# Tuning a nanobody against serine acetyltransferase

Target sequence, from serine acetyltransferase: MTFQVDIHPAAKIGRGIMLDHATGIVVGETAVIENDVSILQSVTLGGTGKSGGDRHPKIREGVMIGAGAKILGNIEVGRGAKIGAGSVVLQPVPPHTTAAGVPARIVGKPDSDKPSMDMDQHFKRY

Starting nanobody sequence: QVQLQESGGGSVQAGGSLTLSCAASGYIYDNPVNGWFRQAPGKENEGVAAIASKSGSTTYADSVKGRFTISRDNAKDTVYLRMNSLKPEDTAIYYCASIPLDVPFYESSIYWGQGTQVTVSS

The site combined target strands, bearing Thr44, Lys70 and Leu72, with loops bearing Thr48, Lys50, Val88, Leu90, Val102 and Pro103. At the start, the binder's framework residues Phe37, Asn45 and Trp112 gathered around target Thr48. Its second complementarity-determining region (CDR2) lay against target Val102 and Pro103. From CDR3, Ile99 met target Lys70, Leu72 and Leu90, while Phe105 met target Gln4 and Gly24.

All structures and binding effects here were predicted by computer, not measured in a laboratory. Residues are numbered sequentially along each chain, without an antibody numbering scheme. Each round mutated the running best and was compared with it, and only improvements were carried forward.

## Round 1: N34D and V103E

Under N34D and V103E, predicted affinity for the target went up. Binder position 34, in CDR1, had no stable target contact before or after. In CDR3, Glu103 brushed target Ser42, whereas valine had made no lasting contact.

Elsewhere, binder Trp112 gained a hydrogen bond to the backbone of target Thr48, and binder Ala52 eased away from target Val102. Binder Phe105 now rested on target Thr44, Lys70 and Leu72. Neither mutation was tried alone, so the credit cannot be divided. Both entered the running best.

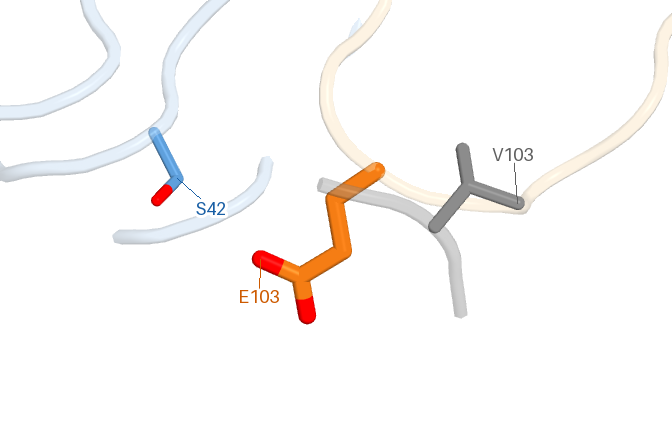
V103E beside target Ser42, with the old side chain in gray, the new one in orange and the target in blue. Here and below, any dashes link polar atoms that lie close in one sampled model; the text follows the consensus of the predictions, so the two can differ.

## Round 2: A52P and F105P

With A52P and F105P, predicted affinity was severely compromised. Binder Ala52 had grazed target Val102 and Pro103, and binder Phe105 had covered target Thr44, Lys70 and Leu72. The mutant could not be placed reliably, so its contacts are unknown. Proline restricts the backbone and lacks an amide hydrogen, so either mutation might have distorted its loop, in addition to the loss of the aromatic ring. The pair was dropped.

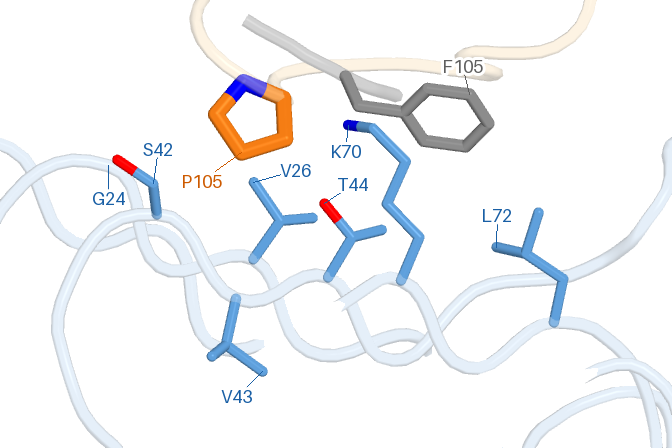
F105P with target Gly24, Val26, Ser42, Val43, Thr44, Lys70 and Leu72.

## Round 3: F105W

The computed binding outlook for F105W was negative. Binder Trp105 left the target patch of Thr44, Lys70 and Leu72 for Gln4 and Gly24, while binder Ala52 settled back onto target Val102. Tryptophan is also aromatic, but its larger double ring may have fitted poorly where phenylalanine had sat. Phe105 stayed.

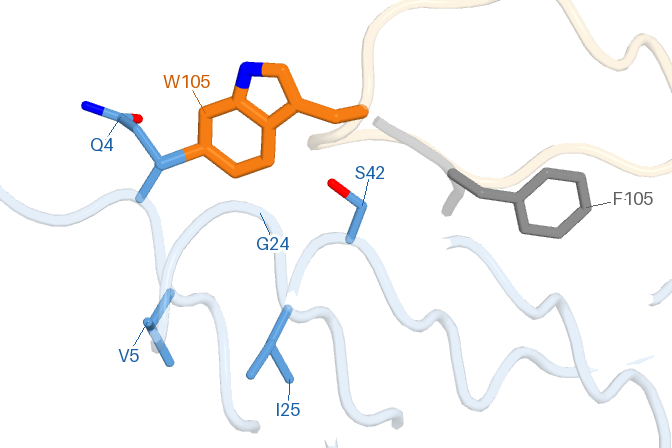
F105W with target Gln4, Val5, Gly24, Ile25 and Ser42, the old binder overlaid on the new pose.

## Round 4: D102N

D102N seemed to help binding in the prediction. Neither aspartate nor asparagine at this CDR3 position held a contact with the target. The neighboring binder Leu101 gained packing against target Val88, while binder Trp112 lost its hydrogen bond to target Thr48. Removing a negative charge at nearly constant size may have let the loop settle differently, though no direct contact explains the gain. D102N joined the running best.

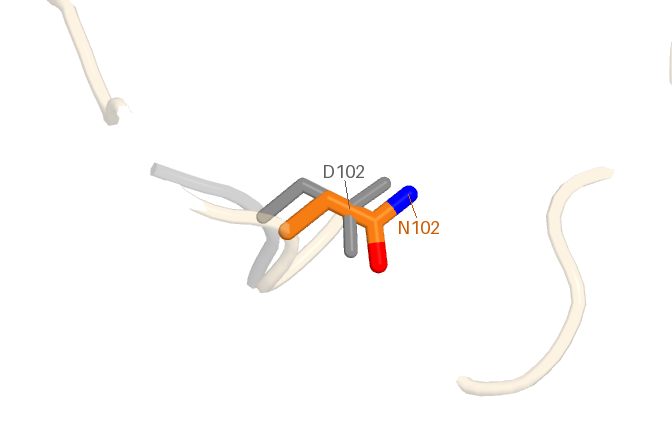
D102N, with no target residue near enough to draw.

## Round 5: A52M

A52M was predicted to strongly disfavor complex formation. In CDR2, methionine pressed against target Val102, which alanine had only grazed, and binder Trp112 recovered its hydrogen bond to target Thr48. However, binder Ile99 lost target Leu72. The longer side chain may have nudged the binder out of position, buying local contact at the expense of hydrophobic packing elsewhere. Ala52 was retained.

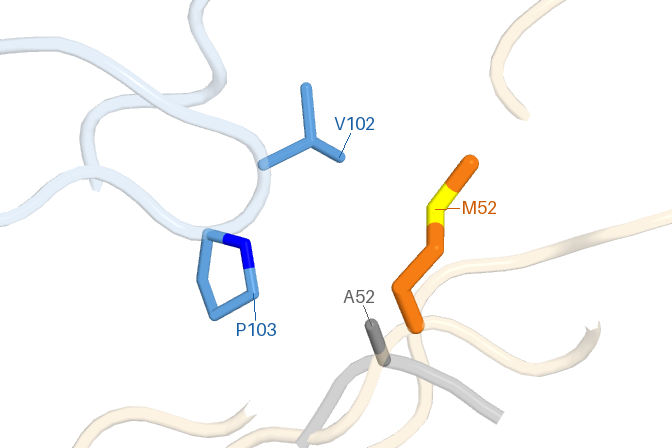
A52M beside target Val102 and Pro103.

## Round 6: F105E

F105E greatly weakened predicted affinity for the target. In place of the ring's packing on target Thr44, Lys70 and Leu72, glutamate made only glancing contact with target Val26, Thr44 and Gly46. Binder Tyr106 picked up target Asp6 and His8, but binder Phe37 lost target Thr48 and binder Ile99 lost target Leu72.

A nearby lysine can make an acid look attractive, yet no salt bridge appeared. Target Lys70 probably served here as a packing surface, through its hydrocarbon stem. The mutation was discarded.

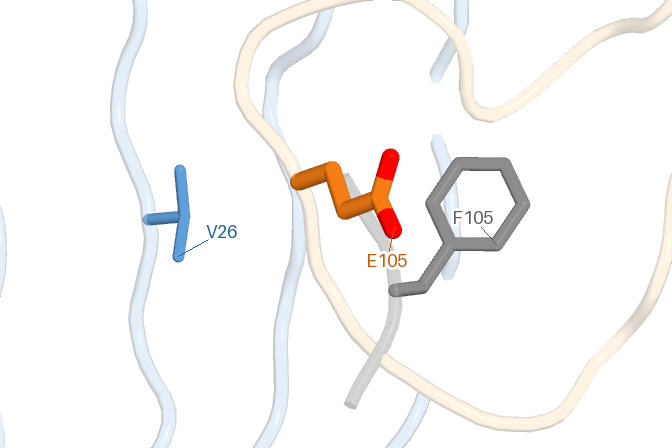
F105E with target Val26, the old binder overlaid on the new pose.

## Round 7: F105S

Under F105S, modelled affinity fell steeply. Like glutamate, serine only skimmed target Val26, Thr44 and Gly46, and binder Tyr106 hydrogen-bonded to target Asp6. Binder Phe37 again left target Thr48, and binder Gly47 lost its backbone hydrogen bond to target Gln91. Since a neutral residue also fared badly, the missing nonpolar ring was the likelier common cause. The running best was unchanged.

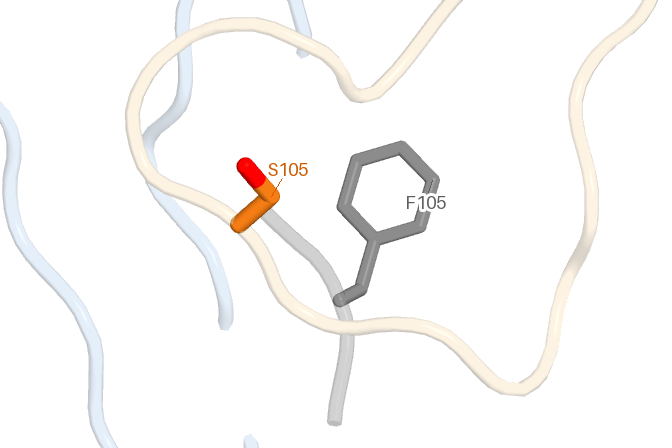
F105S, the old binder overlaid on the new pose, with no target residue near enough to draw.

## Round 8: E107D

Predicted affinity with E107D was badly compromised. Glu107, in the binder's CDR3, had lain against target Gly47, formed a salt bridge with target Arg55 and hydrogen-bonded to target His56. Aspartate kept none of these contacts. Binder Leu101 also lost target Val88, and binder Phe105 lost target Thr44. Aspartate carries the same charge on a chain one carbon shorter, which suggests that reach mattered. Glu107 stayed.

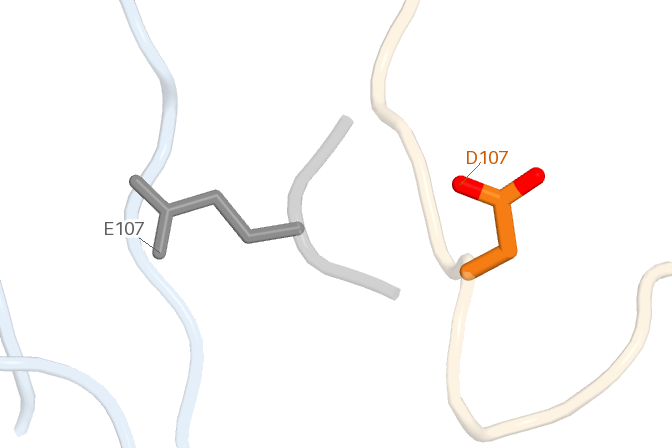
E107D, the old binder overlaid on the new pose, with no target residue within drawing range.

## Round 9: A52L

For A52L, the predicted binding outlook was unfavorable. Leucine made fuller contact with target Val102 than alanine had, but binder Ile99 lost target Leu72 and binder Tyr106 lost target Val26. The penalty was smaller than methionine's, yet both point to extra bulk in CDR2 disturbing the packing of CDR3. Leucine was not kept.

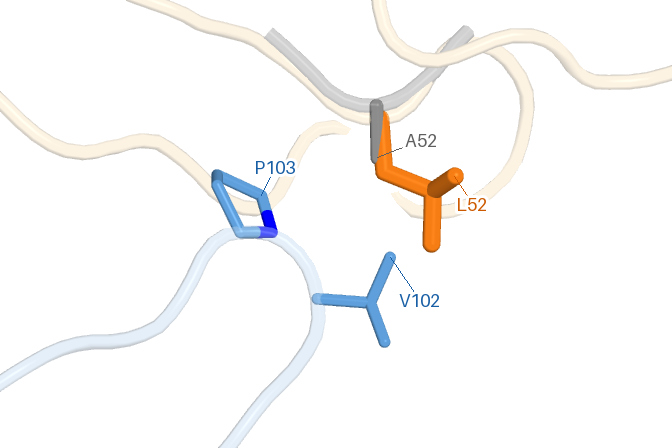
A52L beside target Val102 and Pro103.

## Round 10: I99T

By the computation, I99T likely disfavored complex formation by a wide margin. Binder Ile99 had rested on target Leu72 and Leu90, and the mutant yielded no trustworthy bound arrangement. Threonine branches like isoleucine but is smaller and carries a hydroxyl, plausibly a poor match for two leucines whose side chains offer no hydrogen-bond partner. Ile99 remained.

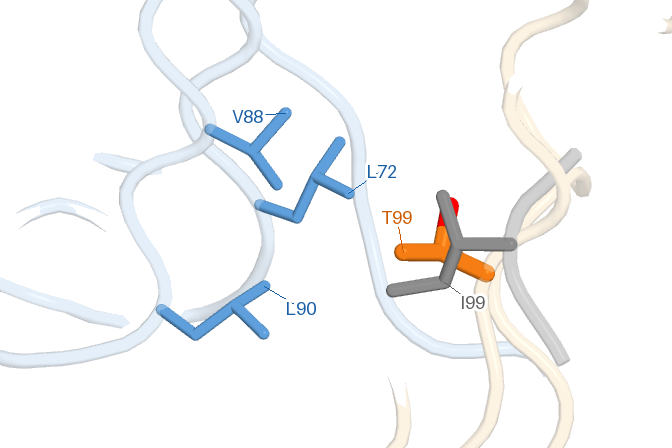
I99T with target Leu72, Val88 and Leu90.

## Round 11: P104R

P104R sharply weakened the expected affinity. Neither residue at this CDR3 position engaged the target steadily, but the adjacent binder Phe105 lost its packing on target Thr44, Lys70 and Leu72. New framework contacts with target Lys50 and Thr48 did not compensate. Proline's rigidity may have held the loop in a shape that presented the neighboring ring, so a residue can matter without touching the target. Pro104 was retained.

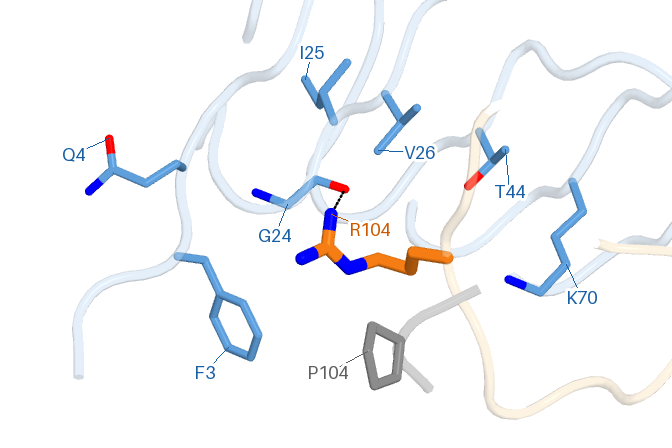
P104R with target Phe3, Gln4, Gly24, Ile25, Val26, Thr44 and Lys70, the old binder overlaid on the new pose.

## Round 12: A52L and S57G

Under A52L and S57G, computed affinity went down. Binder Leu52 again leaned on target Val102. Also in CDR2, Ser57 had lightly touched target Val102, Pro103 and Arg105, and glycine grazed only Pro103. Binder Phe37 lost target Thr48, and binder Leu101 lost target Val88. A52L had already been unfavorable alone, and any flexibility added by glycine did not rescue it. Neither mutation was carried forward.

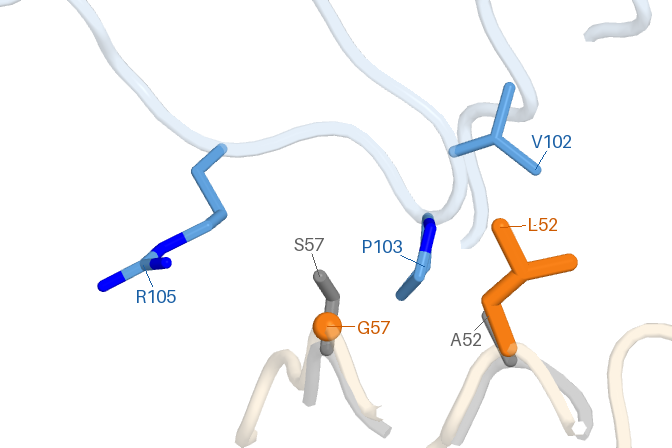
A52L and S57G with target Val102, Pro103 and Arg105.

## Round 13: S57N and E107D

With S57N and E107D, modelled affinity was heavily compromised. Binder Asn57 kept serine's faint contacts with target Val102, Pro103 and Arg105, while binder Asp107 again gave up target Gly47, Arg55 and His56. E107D alone had produced a large drop in round 8, so it probably sufficed here, leaving the effect of S57N unknown. Both were set aside.

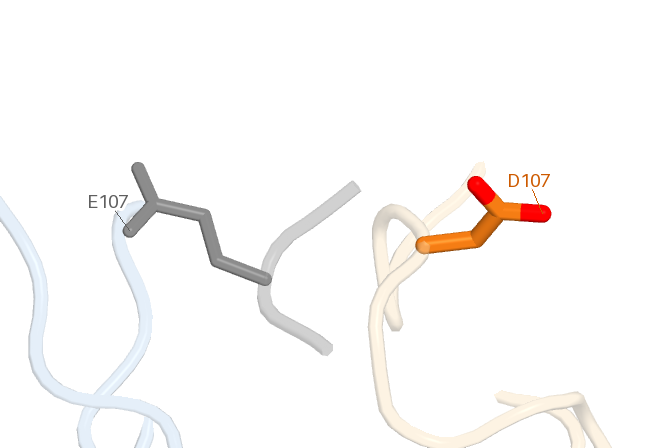
E107D, the old binder overlaid on the new pose, with no target residue close enough to show.

## Round 14: E107S

E107S seemed to hurt predicted binding severely. Serine lost glutamate's contacts with target Gly47, Arg55 and His56 and merely brushed target Thr44 and Lys70, both of which binder Phe105 stopped packing against. Binder Val33 and Ala52 gained contact with target Val88 and Val102, respectively, without making up the difference. Taken with the aspartate result, this suggests that the position needed a long side chain to deliver its polar group. Glu107 again stayed.

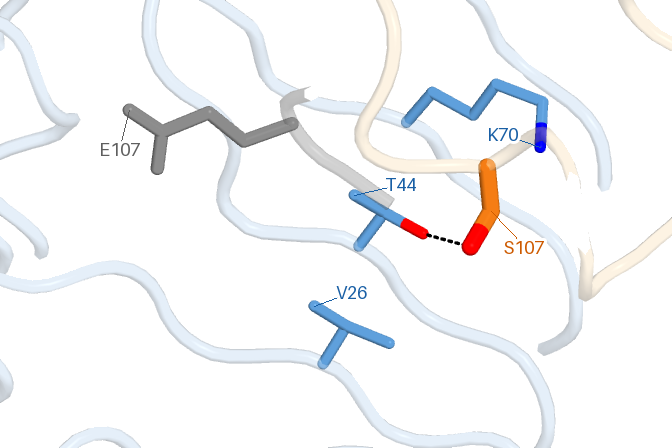
E107S with target Val26, Thr44 and Lys70, the old binder overlaid on the new pose.

## Round 15: S109D

S109D was predicted to favor complex formation. This CDR3 position had no persistent target contact as either serine or aspartate. Elsewhere, binder Asn102 gained a backbone hydrogen bond to target Lys70, binder Asn45 packed against target Thr48, and binder Leu101 traded target Val88 for Val102. Aspartate may have shifted the loop's preferred shape, though the contacts do not show how. S109D entered the running best.

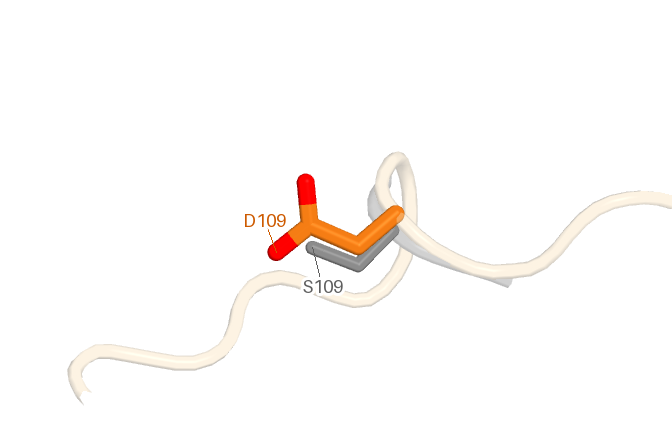
S109D, with no target residue near enough to draw.

## Round 16: I28T

I28T left predicted affinity for the target about as it was. Neither side chain at this CDR1 position made a stable target contact. The same substitution had been costly at binder position 99, presumably because that isoleucine lay against target leucines. With no clear gain, I28T was not adopted.

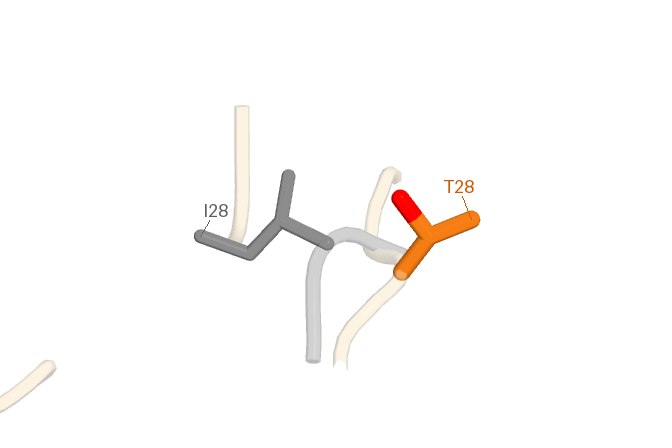
I28T, with no target residue close enough to show.

## Round 17: E103D

Under E103D, predicted affinity dropped sharply. Binder Glu103 had by now come to rest against target Ser42, and the shorter aspartate lost that contact. Binder Asn45 also lost its hydrogen bond to target Thr48 and its packing on target Thr48 and Gly49. Binder Ile110 gained target Leu72 and binder Trp112 added contacts with target Thr48 and Lys50, but these did not offset the losses. Reach may again have mattered, although one local contact hardly explains so large an effect. Glu103 was kept.

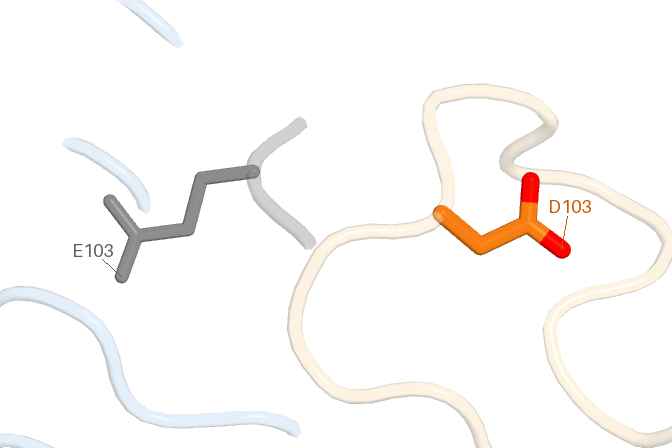
E103D, the old binder overlaid on the new pose, with no target residue within drawing range.

## The overall best design

The best design came from round 15 and carried N34D, D102N, V103E and S109D. Its predicted binding was far better than that of the starting nanobody, and its interface was modelled with confidence.

Final sequence: QVQLQESGGGSVQAGGSLTLSCAASGYIYDNPVDGWFRQAPGKENEGVAAIASKSGSTTYADSVKGRFTISRDNAKDTVYLRMNSLKPEDTAIYYCASIPLNEPFYESDIYWGQGTQVTVSS

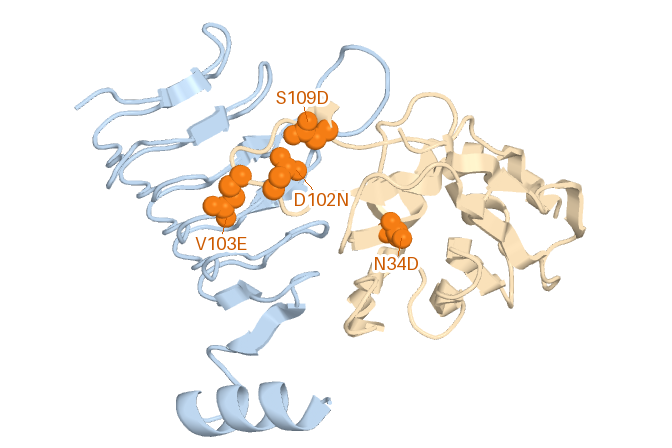
The whole final complex, with the target in pale blue, the binder in pale orange and the side chains that differ from the start as orange spheres.

## What this target wants from a binder

The predictions favored closely fitted nonpolar side chains around target Leu72. Binder Ile99 spanned target Leu72 and Leu90, while binder Phe105 covered target Thr44, Lys70 and Leu72, probably positioned by binder Pro104. They also favored glutamate over aspartate at two binder positions: 103, against target Ser42, and 107, which ended up hydrogen-bonded to target His56 and the backbone of target Gly47. Asparagine at binder position 102 and aspartate at 109 helped as well, apparently through their effect on the loop.

Around this CDR3 core, the binder's aromatic Phe37 and Trp112 and polar Asn45 held target Thr48, and its Tyr95 met target Lys50. Binder Ala50 and Thr59 lay on target Pro103, and binder Thr58 hydrogen-bonded to target Arg105. These supporting positions were never varied, so their preferences remain untested.

In the binder, the predictions argued against adding bulk at 52, putting a smaller polar residue at 99, exchanging Pro104 for arginine, enlarging or removing the ring at 105, and shortening the glutamates at 103 and 107. They favored preserving the fit of CDR3 over gaining an extra contact elsewhere.